Client: How does an antibody grip a site that mixes exposed hydrophobic side chains with basic residues and an acidic loop? My target is acylphosphatase, and my binder is an antibody Fv.

Target: MSNVRAHVYIRGHVLGVFFRATTKEKASEYGIHGWVKNCTDGRVEAVFEGKKEAVDKIIDWCWKGPAGAFVEEMQVHKEEHSDAFDGFSIIF

Starting design: VH: QVQLVQSGAEVKKPGSSVKVSCKASGYTSKSSFISWVRQAPGQGLEWIGGILLGSGFTNYNAKFQGRVTITVDKSTTTAYMELSSLRSEDTAVYFCAREIDEPLSSGFGVWGQGTTVTVSS VL: DIQMTQSPSSLSASVGDRVTITCKASQSIYTDLAWYQQKPGKAPKFLIYAASSLHSGVPDRFSGSGSGTDFTLTISSLQPEDFATYFCQQGLDDTLTFGQGTKLEIK

Structure prediction before any mutation:
């Protein structure tokens, strides 16, 4: 079974639109582990860990985001998978 | 049920360091984020920083950057906060707290009992 | 940092009164605001998240409202166990900040 990890930075109108909360809901739906946070620079930052198909799916969803979001740019960095997560959390 | 149990009160001299522990009992996820928050006597609450238990990812309030180190011992599910170069204004009750684990929510749902740190000359 | 300012700093009220406490943010935090209750010598107790959602086990006499910069905590019928200090907390960015607190005294 092939797990991957993606480290993602999302820029645009992405704060205050429930991006963190909705990402957590989607991660639960897709079986994704990791975390999401807001950054002082106005970006949303996330780590997604899971099966490649599921990770690709949540990244695709992030381009759309929740209602009210407007995503201008996304950076995706592949990282080595680890056994660091057993769920998905909002962090600070 | 998760509980956060902190180490006992400390009396310190200016210029020294203090290390406070926070042991999680009960179920604790590797994705739990543990924060440290302090409260000076008669004052409000001040966020110091936090750590994600599984990965060891940390973030600090810039006010404390350079003086604080937050760590975790994954084998005992214990977070530690060490504050160095202590001053009298660091006298406070230090709390650890865990982010709420409910969908569509954020906030500190579980708190330790607090650790009183007194810094006196 | 996002500054959180509470009003009033203290108030006195009688059992059964409706009490309103306000919290103002120095910039919009949308609805990313939590409320806590703290009794002397105790850790804060989580009351409300997302400005208006009650945490599990919190009595329904507590309610929250607001968005943007102006937020309100309301206790609809004050009970003796409600005397405490109340704090708001913003969670929008990665430097969490709290209001200075409102001390509620029951006559």
């Amino acid at each position: 079974m092939s797990n991957v990890r993606a480290h993602v930075y999302i820029r645009g109108h992405v704060l205050g639109v429930f991006f963190r909360a909705t990402t957590k809901e989607k991660a639960s739906e897709y079986g994704i582990h990791g975390w999401v946070k807001n950054c002082t620079d106005g970006r949303v930052e996330a780590v997604f860990e899971g099966k490649k198909e599921a990770v690709d799916k949540i990244i695709d969803w992030c381009w759309k985001g929740p209602a009210g979001a407007f995503v201008e740019e996304m950076q995706v960095h592949k990282e080595e998978h680890s056994d660091a997560f057993d769920g998905f959390s909002i962090i600070f | 049920q998760v509980q956060l149990v902190q180490s006992g009160a400390e009396v310190k001299k200016p210029g020294s360091s203090v290390k406070v522990s926070c042991k999680a009992s009960g179920y604790t996820s590797k994705s739990s984020f543990i924060s440290w928050v302090r409260q000076a006597p008669g004052q409000g609450l001040e966020w110091i920083g936090g750590i994600l238990l599984g990965s060891g990812f940390t973030n600090y309030n810039a006010k404390f950057q350079g003086r604080v180190t937050i760590t975790v011992d994954k084998s005992t599910t214990t977070a530690y906060m060490e504050l160095s170069s202590l001053r009298s204004e660091d006298t406070a009750v230090y709390f650890c707290a865990r982010e709420i684990d409910e969908p569509l929510s954020s906030g500190f749902g579980v708190w330790g009992q607090g650790t009183t740190v007194t810094v006196s000359s | 940092d996002i500054q959180m300012t509470q009003s009033p700093s203290s108030l006195s009220a009688s059992v059964g009164d409706r009490v309103t406490i306000t919290c103002k943010a120095s910039q919009s935090i949308y609805t990313d605001l939590a409320w806590y209750q703290q009794k002397p010598g105790k850790a804060p107790k989580f009351l409300i998240y997302a400005a208006s959602s009650l945490h599990s086990g919190v009595p329904d006499r507590f309610s929250g409202s607001g968005s943007g910069t102006d937020f309100t905590l309301t206790i609809s019928s004050l009970q003796p166990e409600d005397f405490a200090t109340y704090f708001c907390q913003q969670g929008l960015d990665d430097t969490l900040t709290f209001g200075q607190g409102t001390k509620l005294e029951i006559k």

Consultant: It has to cover the greasy surface while giving nearby polar groups suitable partners. The structures and binding outcomes here are all predictions, with no measurements behind them. Numbering is sequential along each chain. HC and LC mark the antibody's heavy and light chains, and unmarked residues belong to the target.

Client: The first step changes HC serine 105 to proline, in CDR-H3. The serine only grazes Ile90.

Consultant: The variant is predicted to bind far more tightly and becomes the parent sequence. Proline rests against Arg20 and Ile90, while neighbouring HC Leu104 shifts from Ala21 to Phe18. The ring probably adds nonpolar contact and steadies the loop.

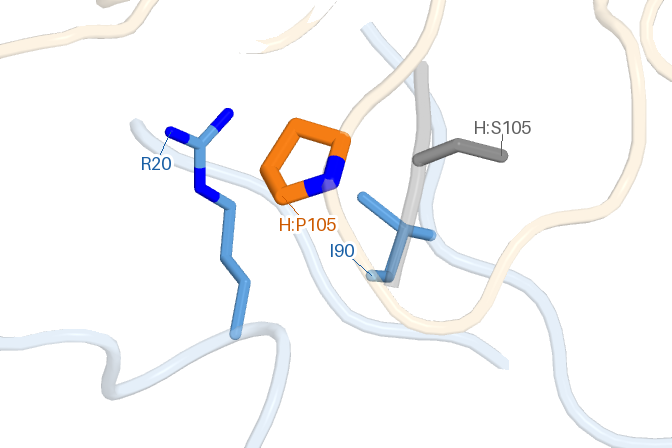
HC serine 105 to proline beside Arg20 and Ile90, with the old side chain gray, the new one orange and target residues blue. Dashes in these pictures mark polar contacts in a single prediction; some don't hold up in repeat predictions, and the text doesn't count them.

Client: What about HC tyrosine 27 to asparagine, phenylalanine 33 to methionine and glycine 54 to leucine? The phenylalanine lies against Ile91; the tyrosine skims Asp86 and the glycine Ala84.

Consultant: Predicted binding is far weaker. No reliable bound structure emerges, so the contacts cannot say why.

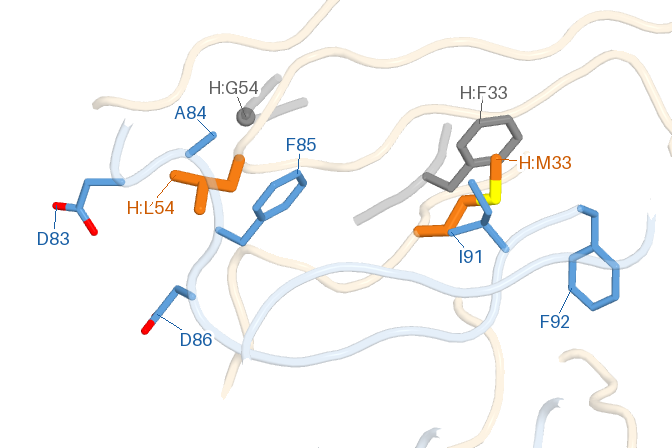
HC phenylalanine 33 to methionine and glycine 54 to leucine, with Ala84, Ile91 and Phe92.

Client: Within CDR-H2, take HC glycine 54 to methionine, phenylalanine 57 to valine and asparagine 59 to glycine. The phenylalanine meets Trp35, Lys37 and Ile91; the others make only glancing contact.

Consultant: This is expected to bind much more weakly, and its placement is uncertain. Losing the aromatic ring or crowding the glycine's position could each contribute.

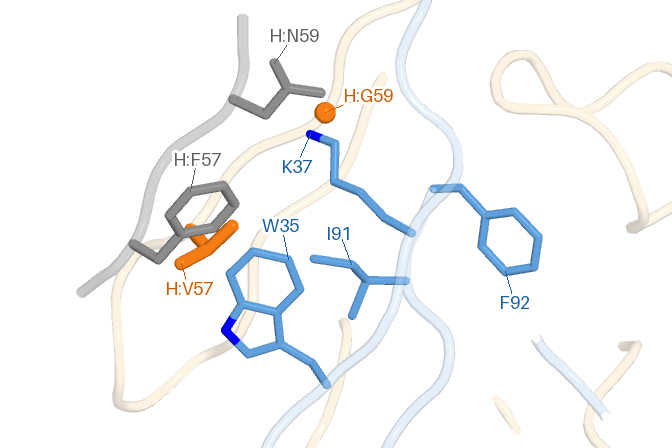
HC phenylalanine 57 to valine and asparagine 59 to glycine, with Trp35, Lys37, Ile91 and Phe92.

Client: Suppose instead we pair HC phenylalanine 57 to tyrosine with HC glutamate 102 to leucine, whose original backbone hydrogen-bonds to Lys24?

Consultant: The pair is predicted to bind more tightly, and both are carried forward. Tyrosine keeps Trp35 and Ile91 and hydrogen-bonds to Lys37, while leucine brushes Lys24 and Ile90. A ring with a polar tip plausibly suits this mixed patch, though either substitution could be responsible.

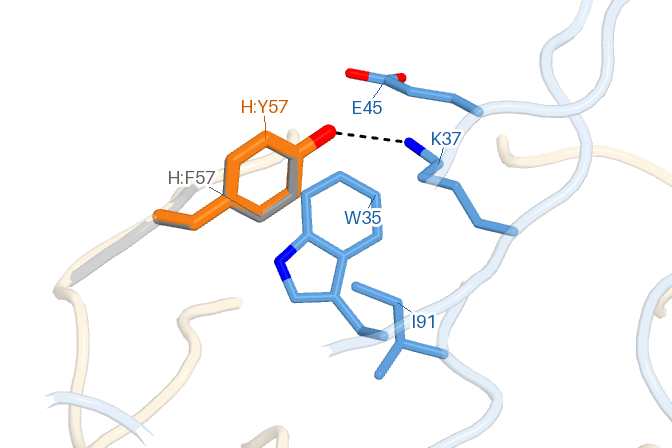
HC phenylalanine 57 to tyrosine, with Trp35, Lys37 and Ile91.

Client: And HC glycine 54 to aspartate alone, beside Ala84?

Consultant: Computed binding is far weaker. Aspartate reaches Phe85 and bonds to the Asp86 backbone, but sits near that residue's negative charge. HC Ser29 loses its bond to Asp86, and HC Lys30 its bonds to Asp83. Repulsion may disturb this loop, though every variant replacing the glycine fares badly, so space could matter too.

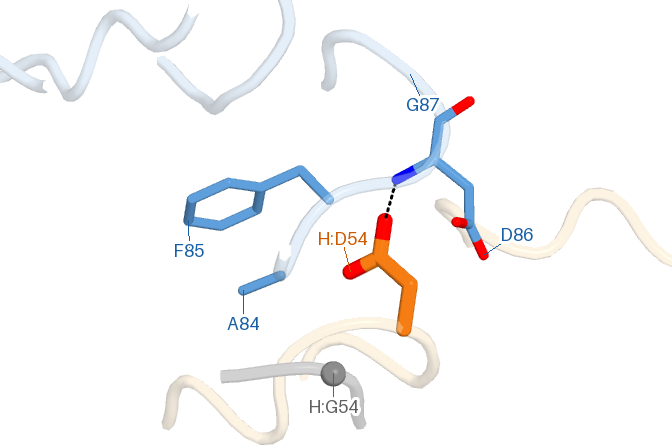
HC glycine 54 to aspartate, with Ala84, Phe85 and Asp86.

Client: Next come HC serine 31 to aspartate and leucine 102 to valine. The serine, in CDR-H1, hydrogen-bonds to Asp86, Gly87 and Ser89; the leucine hardly engages.

Consultant: Together they are modelled as binding much more weakly. Of those bonds, aspartate keeps only the backbone one to Ser89, and valine finds no lasting contact. An acid seems a poor replacement for a small hydrogen-bond donor beside this acidic loop.

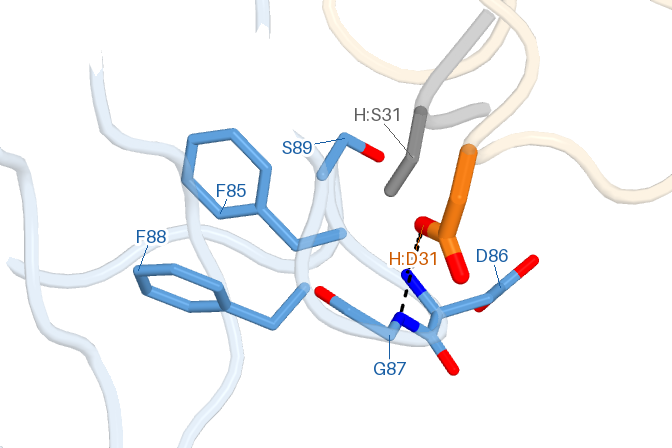
HC serine 31 to aspartate, with Asp86, Gly87 and Ser89.

Client: Consider HC proline 103 to methionine with LC leucine 92 to histidine and LC aspartate 94 to tyrosine. The proline skims Ala21, Lys24 and Ile90, the leucine's backbone bonds to Asn38, and the aspartate bonds to Thr40 and forms a salt bridge with Lys37.

Consultant: The prediction is far weaker binding, without a trustworthy structure. Removing the charge partner of Lys37 is one possible cause.

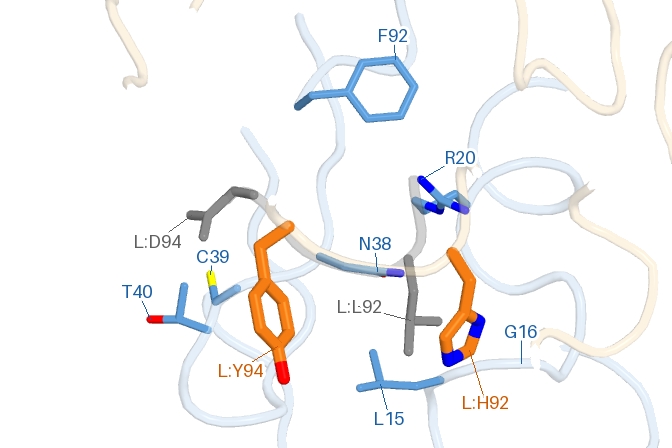
LC aspartate 94 to tyrosine and leucine 92 to histidine, with Leu15, Asn38 and Thr40.

Client: In CDR-L3, what of LC glutamine 89 to leucine, glycine 91 to leucine and leucine 92 to histidine? The glutamine grazes Phe92; the other two bond through their backbones to Arg20 and Asn38, respectively.

Consultant: This set is predicted to bind more tightly and joins the parent sequence. Both backbone bonds survive, LC Leu91 reaches Phe92, and LC His92 lies against Leu15, while LC Leu89 has no stable target contact. HC Tyr57 and HC Asn59 also gain bonds to the Phe92 backbone. Better enclosure of that terminal residue may explain the joint gain.

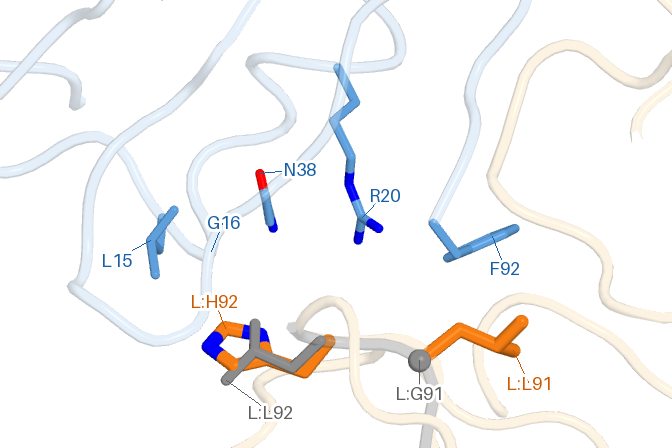
LC leucine 92 to histidine and glycine 91 to leucine, with Leu15, Arg20, Asn38 and Phe92.

Client: Now combine HC serine 31 to aspartate, at the acidic loop, with LC aspartate 94 to glutamate. LC Asp94 currently touches Cys39 and Phe92 and pairs with Lys37.

Consultant: Weaker binding is expected. Glutamate keeps the salt bridge but trades Phe92 for Thr40. HC Asp31 loses the Ser89 bond, and HC Ser29 lets go of Asp86. Disruption at the acidic loop is plausible, but the two effects cannot be separated.

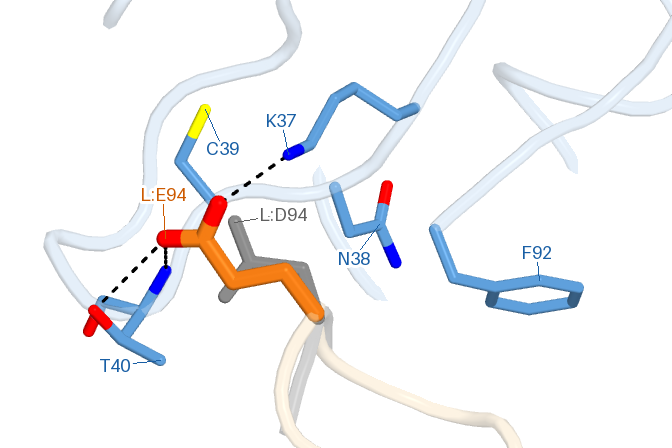
LC aspartate 94 to glutamate, with Lys37, Thr40 and Phe92.

Client: What does HC leucine 102 to valine do alone? In this parent sequence, its backbone bonds to Lys24.

Consultant: Predicted binding is about the same, so leucine stays. Valine preserves the bond, suggesting that the choice between these side chains matters little.

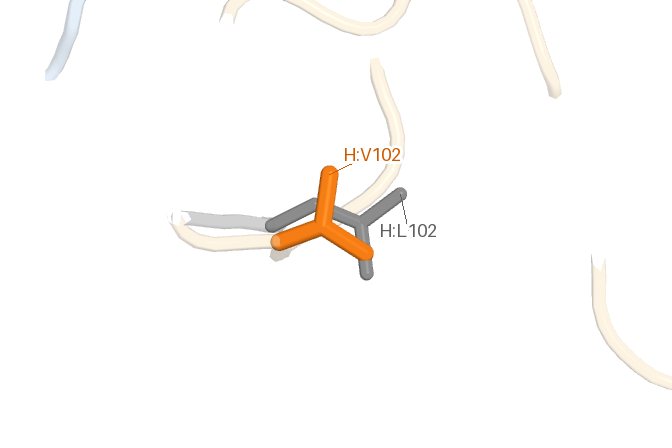
HC leucine 102 to valine, with no target residue near enough to show.

Client: And LC aspartate 94 to isoleucine, at the Lys37 salt bridge?

Consultant: That is computed to bind far more weakly. Isoleucine touches only Thr40, giving up Lys37, Cys39 and Phe92. Since nothing else is substituted, this argues for an acid facing the lysine.

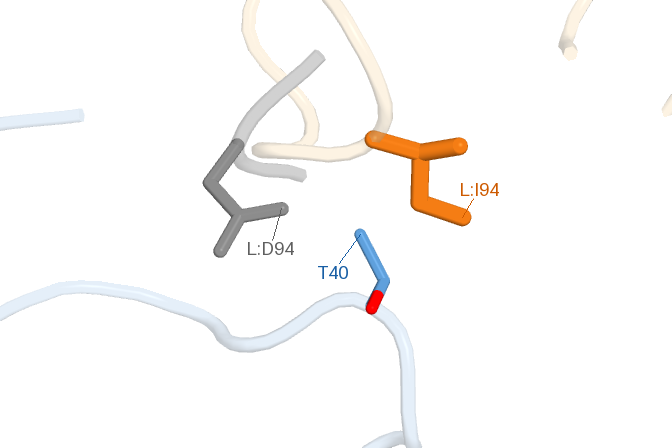
LC aspartate 94 to isoleucine, with Thr40.

Client: This step combines HC glutamate 99 to aspartate, HC leucine 102 to proline and LC leucine 91 to glycine. The first and third contact Phe92, and the second bonds to Lys24.

Consultant: Modelled binding becomes much weaker. The shorter aspartate scarcely reaches Phe92, and glycine keeps only its Arg20 bond. Proline loses the Lys24 bond, and HC Asp101 its salt bridge there. Uncovering Phe92 and reshaping CDR-H3 may both contribute.

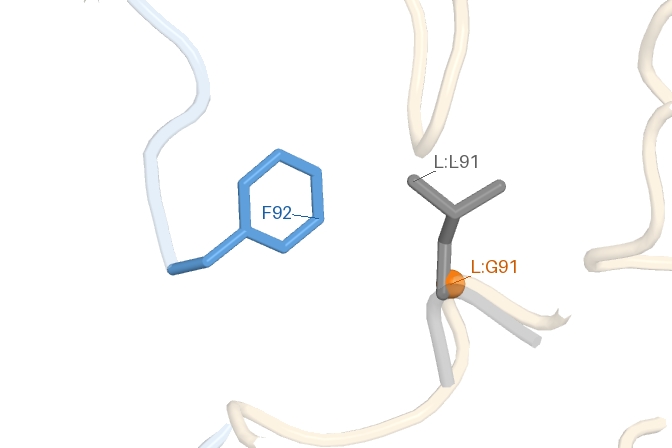
LC leucine 91 to glycine, with Phe92.

Client: What about that Lys24 salt bridge itself, with HC aspartate 101 to asparagine?

Consultant: Binding is predicted to be essentially unchanged, and aspartate stays. Asparagine hydrogen-bonds to Lys24, so a neutral polar partner apparently suffices.

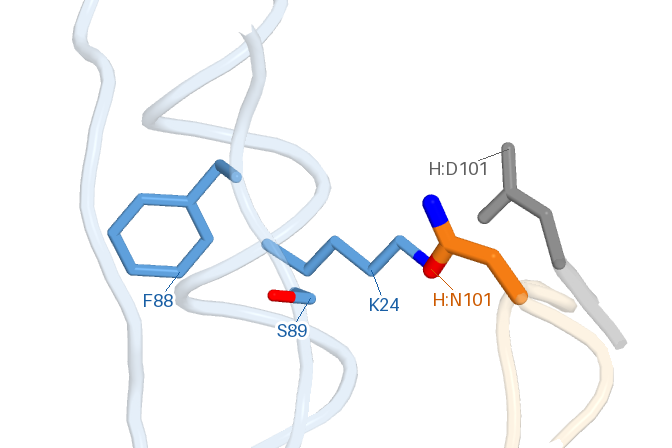
HC aspartate 101 to asparagine, with Lys24, Phe88 and Ser89.

Client: How does HC serine 31 to phenylalanine fare, given the serine's bonds to Asp86, Gly87 and Ser89?

Consultant: It is expected to bind more weakly. The ring lies against Ala84, Phe85 and Asp86, but only the Ser89 bond remains, and HC Lys30 loses its salt bridge to Asp83. Extra packing apparently cannot repay the lost polar contacts.

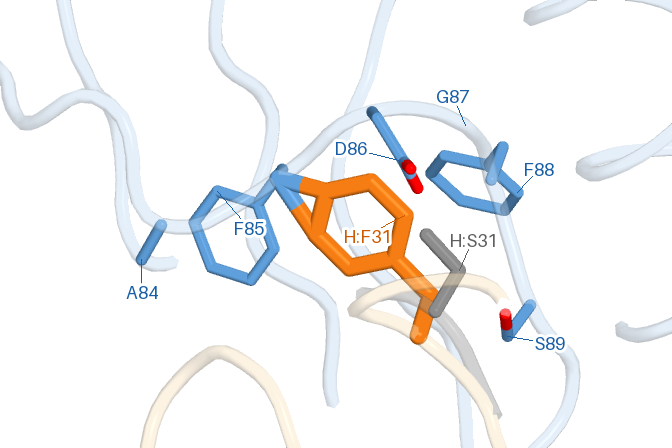
HC serine 31 to phenylalanine, with the loop from Ala84 to Ser89.

Client: And HC tyrosine 27 to asparagine by itself? The tyrosine just brushes Asp86.

Consultant: Computed binding hardly moves, and the parent sequence stands. Asparagine makes no persistent contact. This suggests that the earlier triple containing it suffers from its other substitutions, although the background differs.

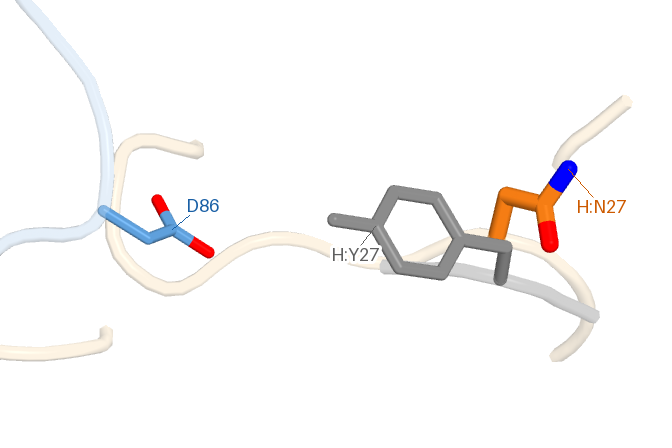
HC tyrosine 27 to asparagine, with Asp86.

Client: Take HC serine 31 to tyrosine, HC leucine 104 to glycine and LC leucine 91 to glycine. Their side chains meet the acidic loop, Phe18 and Phe92, respectively.

Consultant: Far weaker binding is predicted, with no dependable arrangement of the complex. Stripping two hydrophobic contacts while enlarging the serine could explain it.

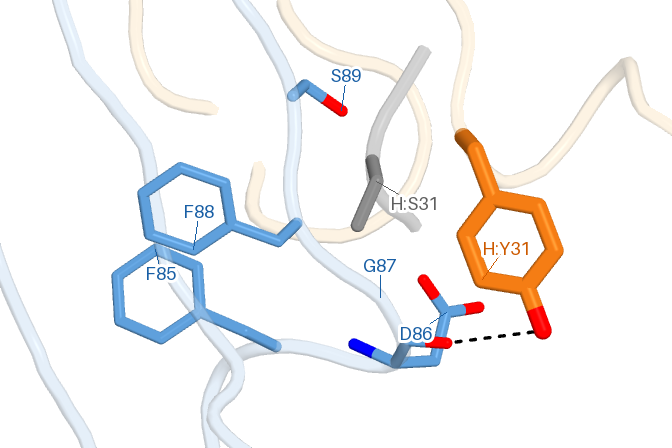
HC serine 31 to tyrosine, with Asp86, Gly87 and Ser89.

Client: What if HC serine 31 to tyrosine comes instead with LC tyrosine 30 to phenylalanine, where CDR-L1 touches Gly16?

Consultant: This too is modelled to bind much more weakly. LC Phe30 keeps Gly16 and adds Phe18. HC Tyr31 lies along the acidic loop without the serine's bonds to Asp86 and Gly87. That loss is a likely contributor, though the LC substitution may share responsibility.

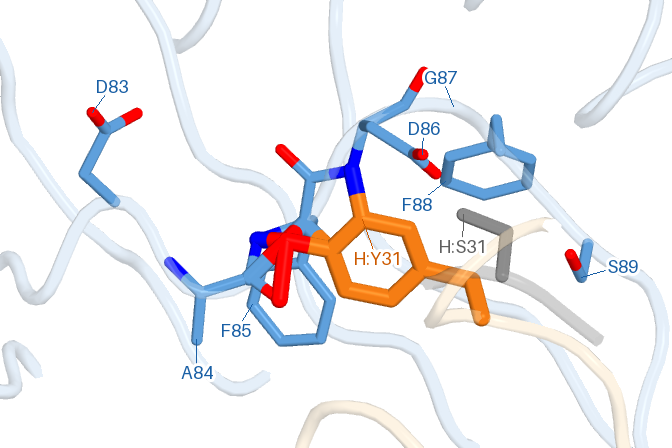
HC serine 31 to tyrosine, with the loop from Asp83 to Ser89.

Client: How about HC lysine 30 to valine, HC leucine 52 to aspartate and LC aspartate 93 to arginine? The lysine spans Asp83 to Asp86, the leucine covers Trp35 and Ile91, and the aspartate touches Thr40.

Consultant: Expected binding is far weaker. Valine only grazes Asp86. HC Asp52 keeps Ile91 and bonds to Ser89 but leaves Trp35, while arginine bonds to the Thr40 backbone. Those new bonds probably cannot offset a lost salt bridge and a charge placed on hydrophobic surface.

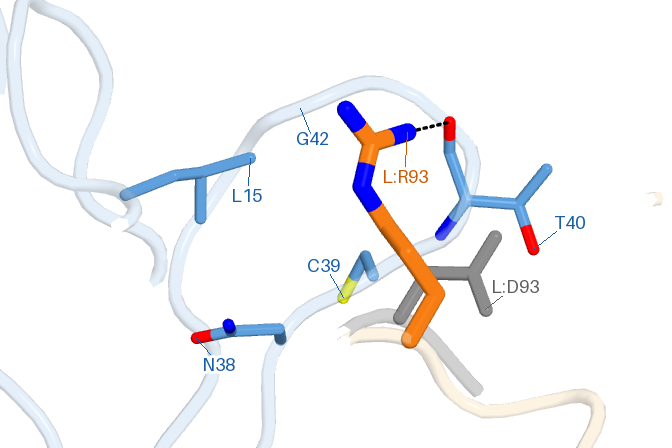
LC aspartate 93 to arginine, with Asn38, Cys39 and Thr40.

Client: Which variant ranks highest overall?

Consultant: The one carrying HC Tyr57, Leu102 and Pro105 together with LC Leu89, Leu91 and His92. It is predicted to bind far more tightly than the starting design.

Its sequence: VH: QVQLVQSGAEVKKPGSSVKVSCKASGYTSKSSFISWVRQAPGQGLEWIGGILLGSGYTNYNAKFQGRVTITVDKSTTTAYMELSSLRSEDTAVYFCAREIDLPLPSGFGVWGQGTTVTVSS VL: DIQMTQSPSSLSASVGDRVTITCKASQSIYTDLAWYQQKPGKAPKFLIYAASSLHSGVPDRFSGSGSGTDFTLTISSLQPEDFATYFCLQLHDDTLTFGQGTKLEIK

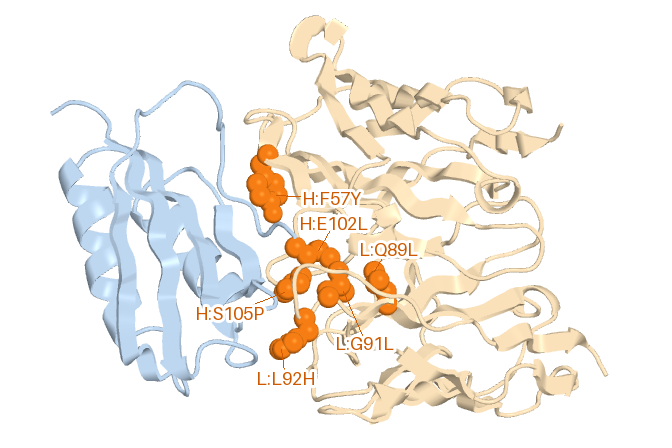
The whole final complex, with the target pale blue, the binder pale orange and side chains differing from the start as orange spheres.

Client: So what does this target want from a binder?

Consultant: The predictions favor nonpolar cover for Ile90, Ile91 and Phe92. Proline at HC 105 has the clearest individual support. HC Phe33, HC Leu52, HC Tyr57 and LC Leu91 extend that cover, and HC Leu104 meets Phe18, though their evidence comes from combined substitutions.

Around this core, they favor aspartate at LC 94 facing Lys37, and lysine at HC 30 with a small hydrogen-bonding serine at HC 31 against the acidic loop. Asparagine is tolerated at HC 27 and HC 101, as is valine at HC 102. They disfavor acidic or bulky residues at HC 31 and HC 54, removing the acid at LC 94, and combinations that trim the side chains enclosing Phe92.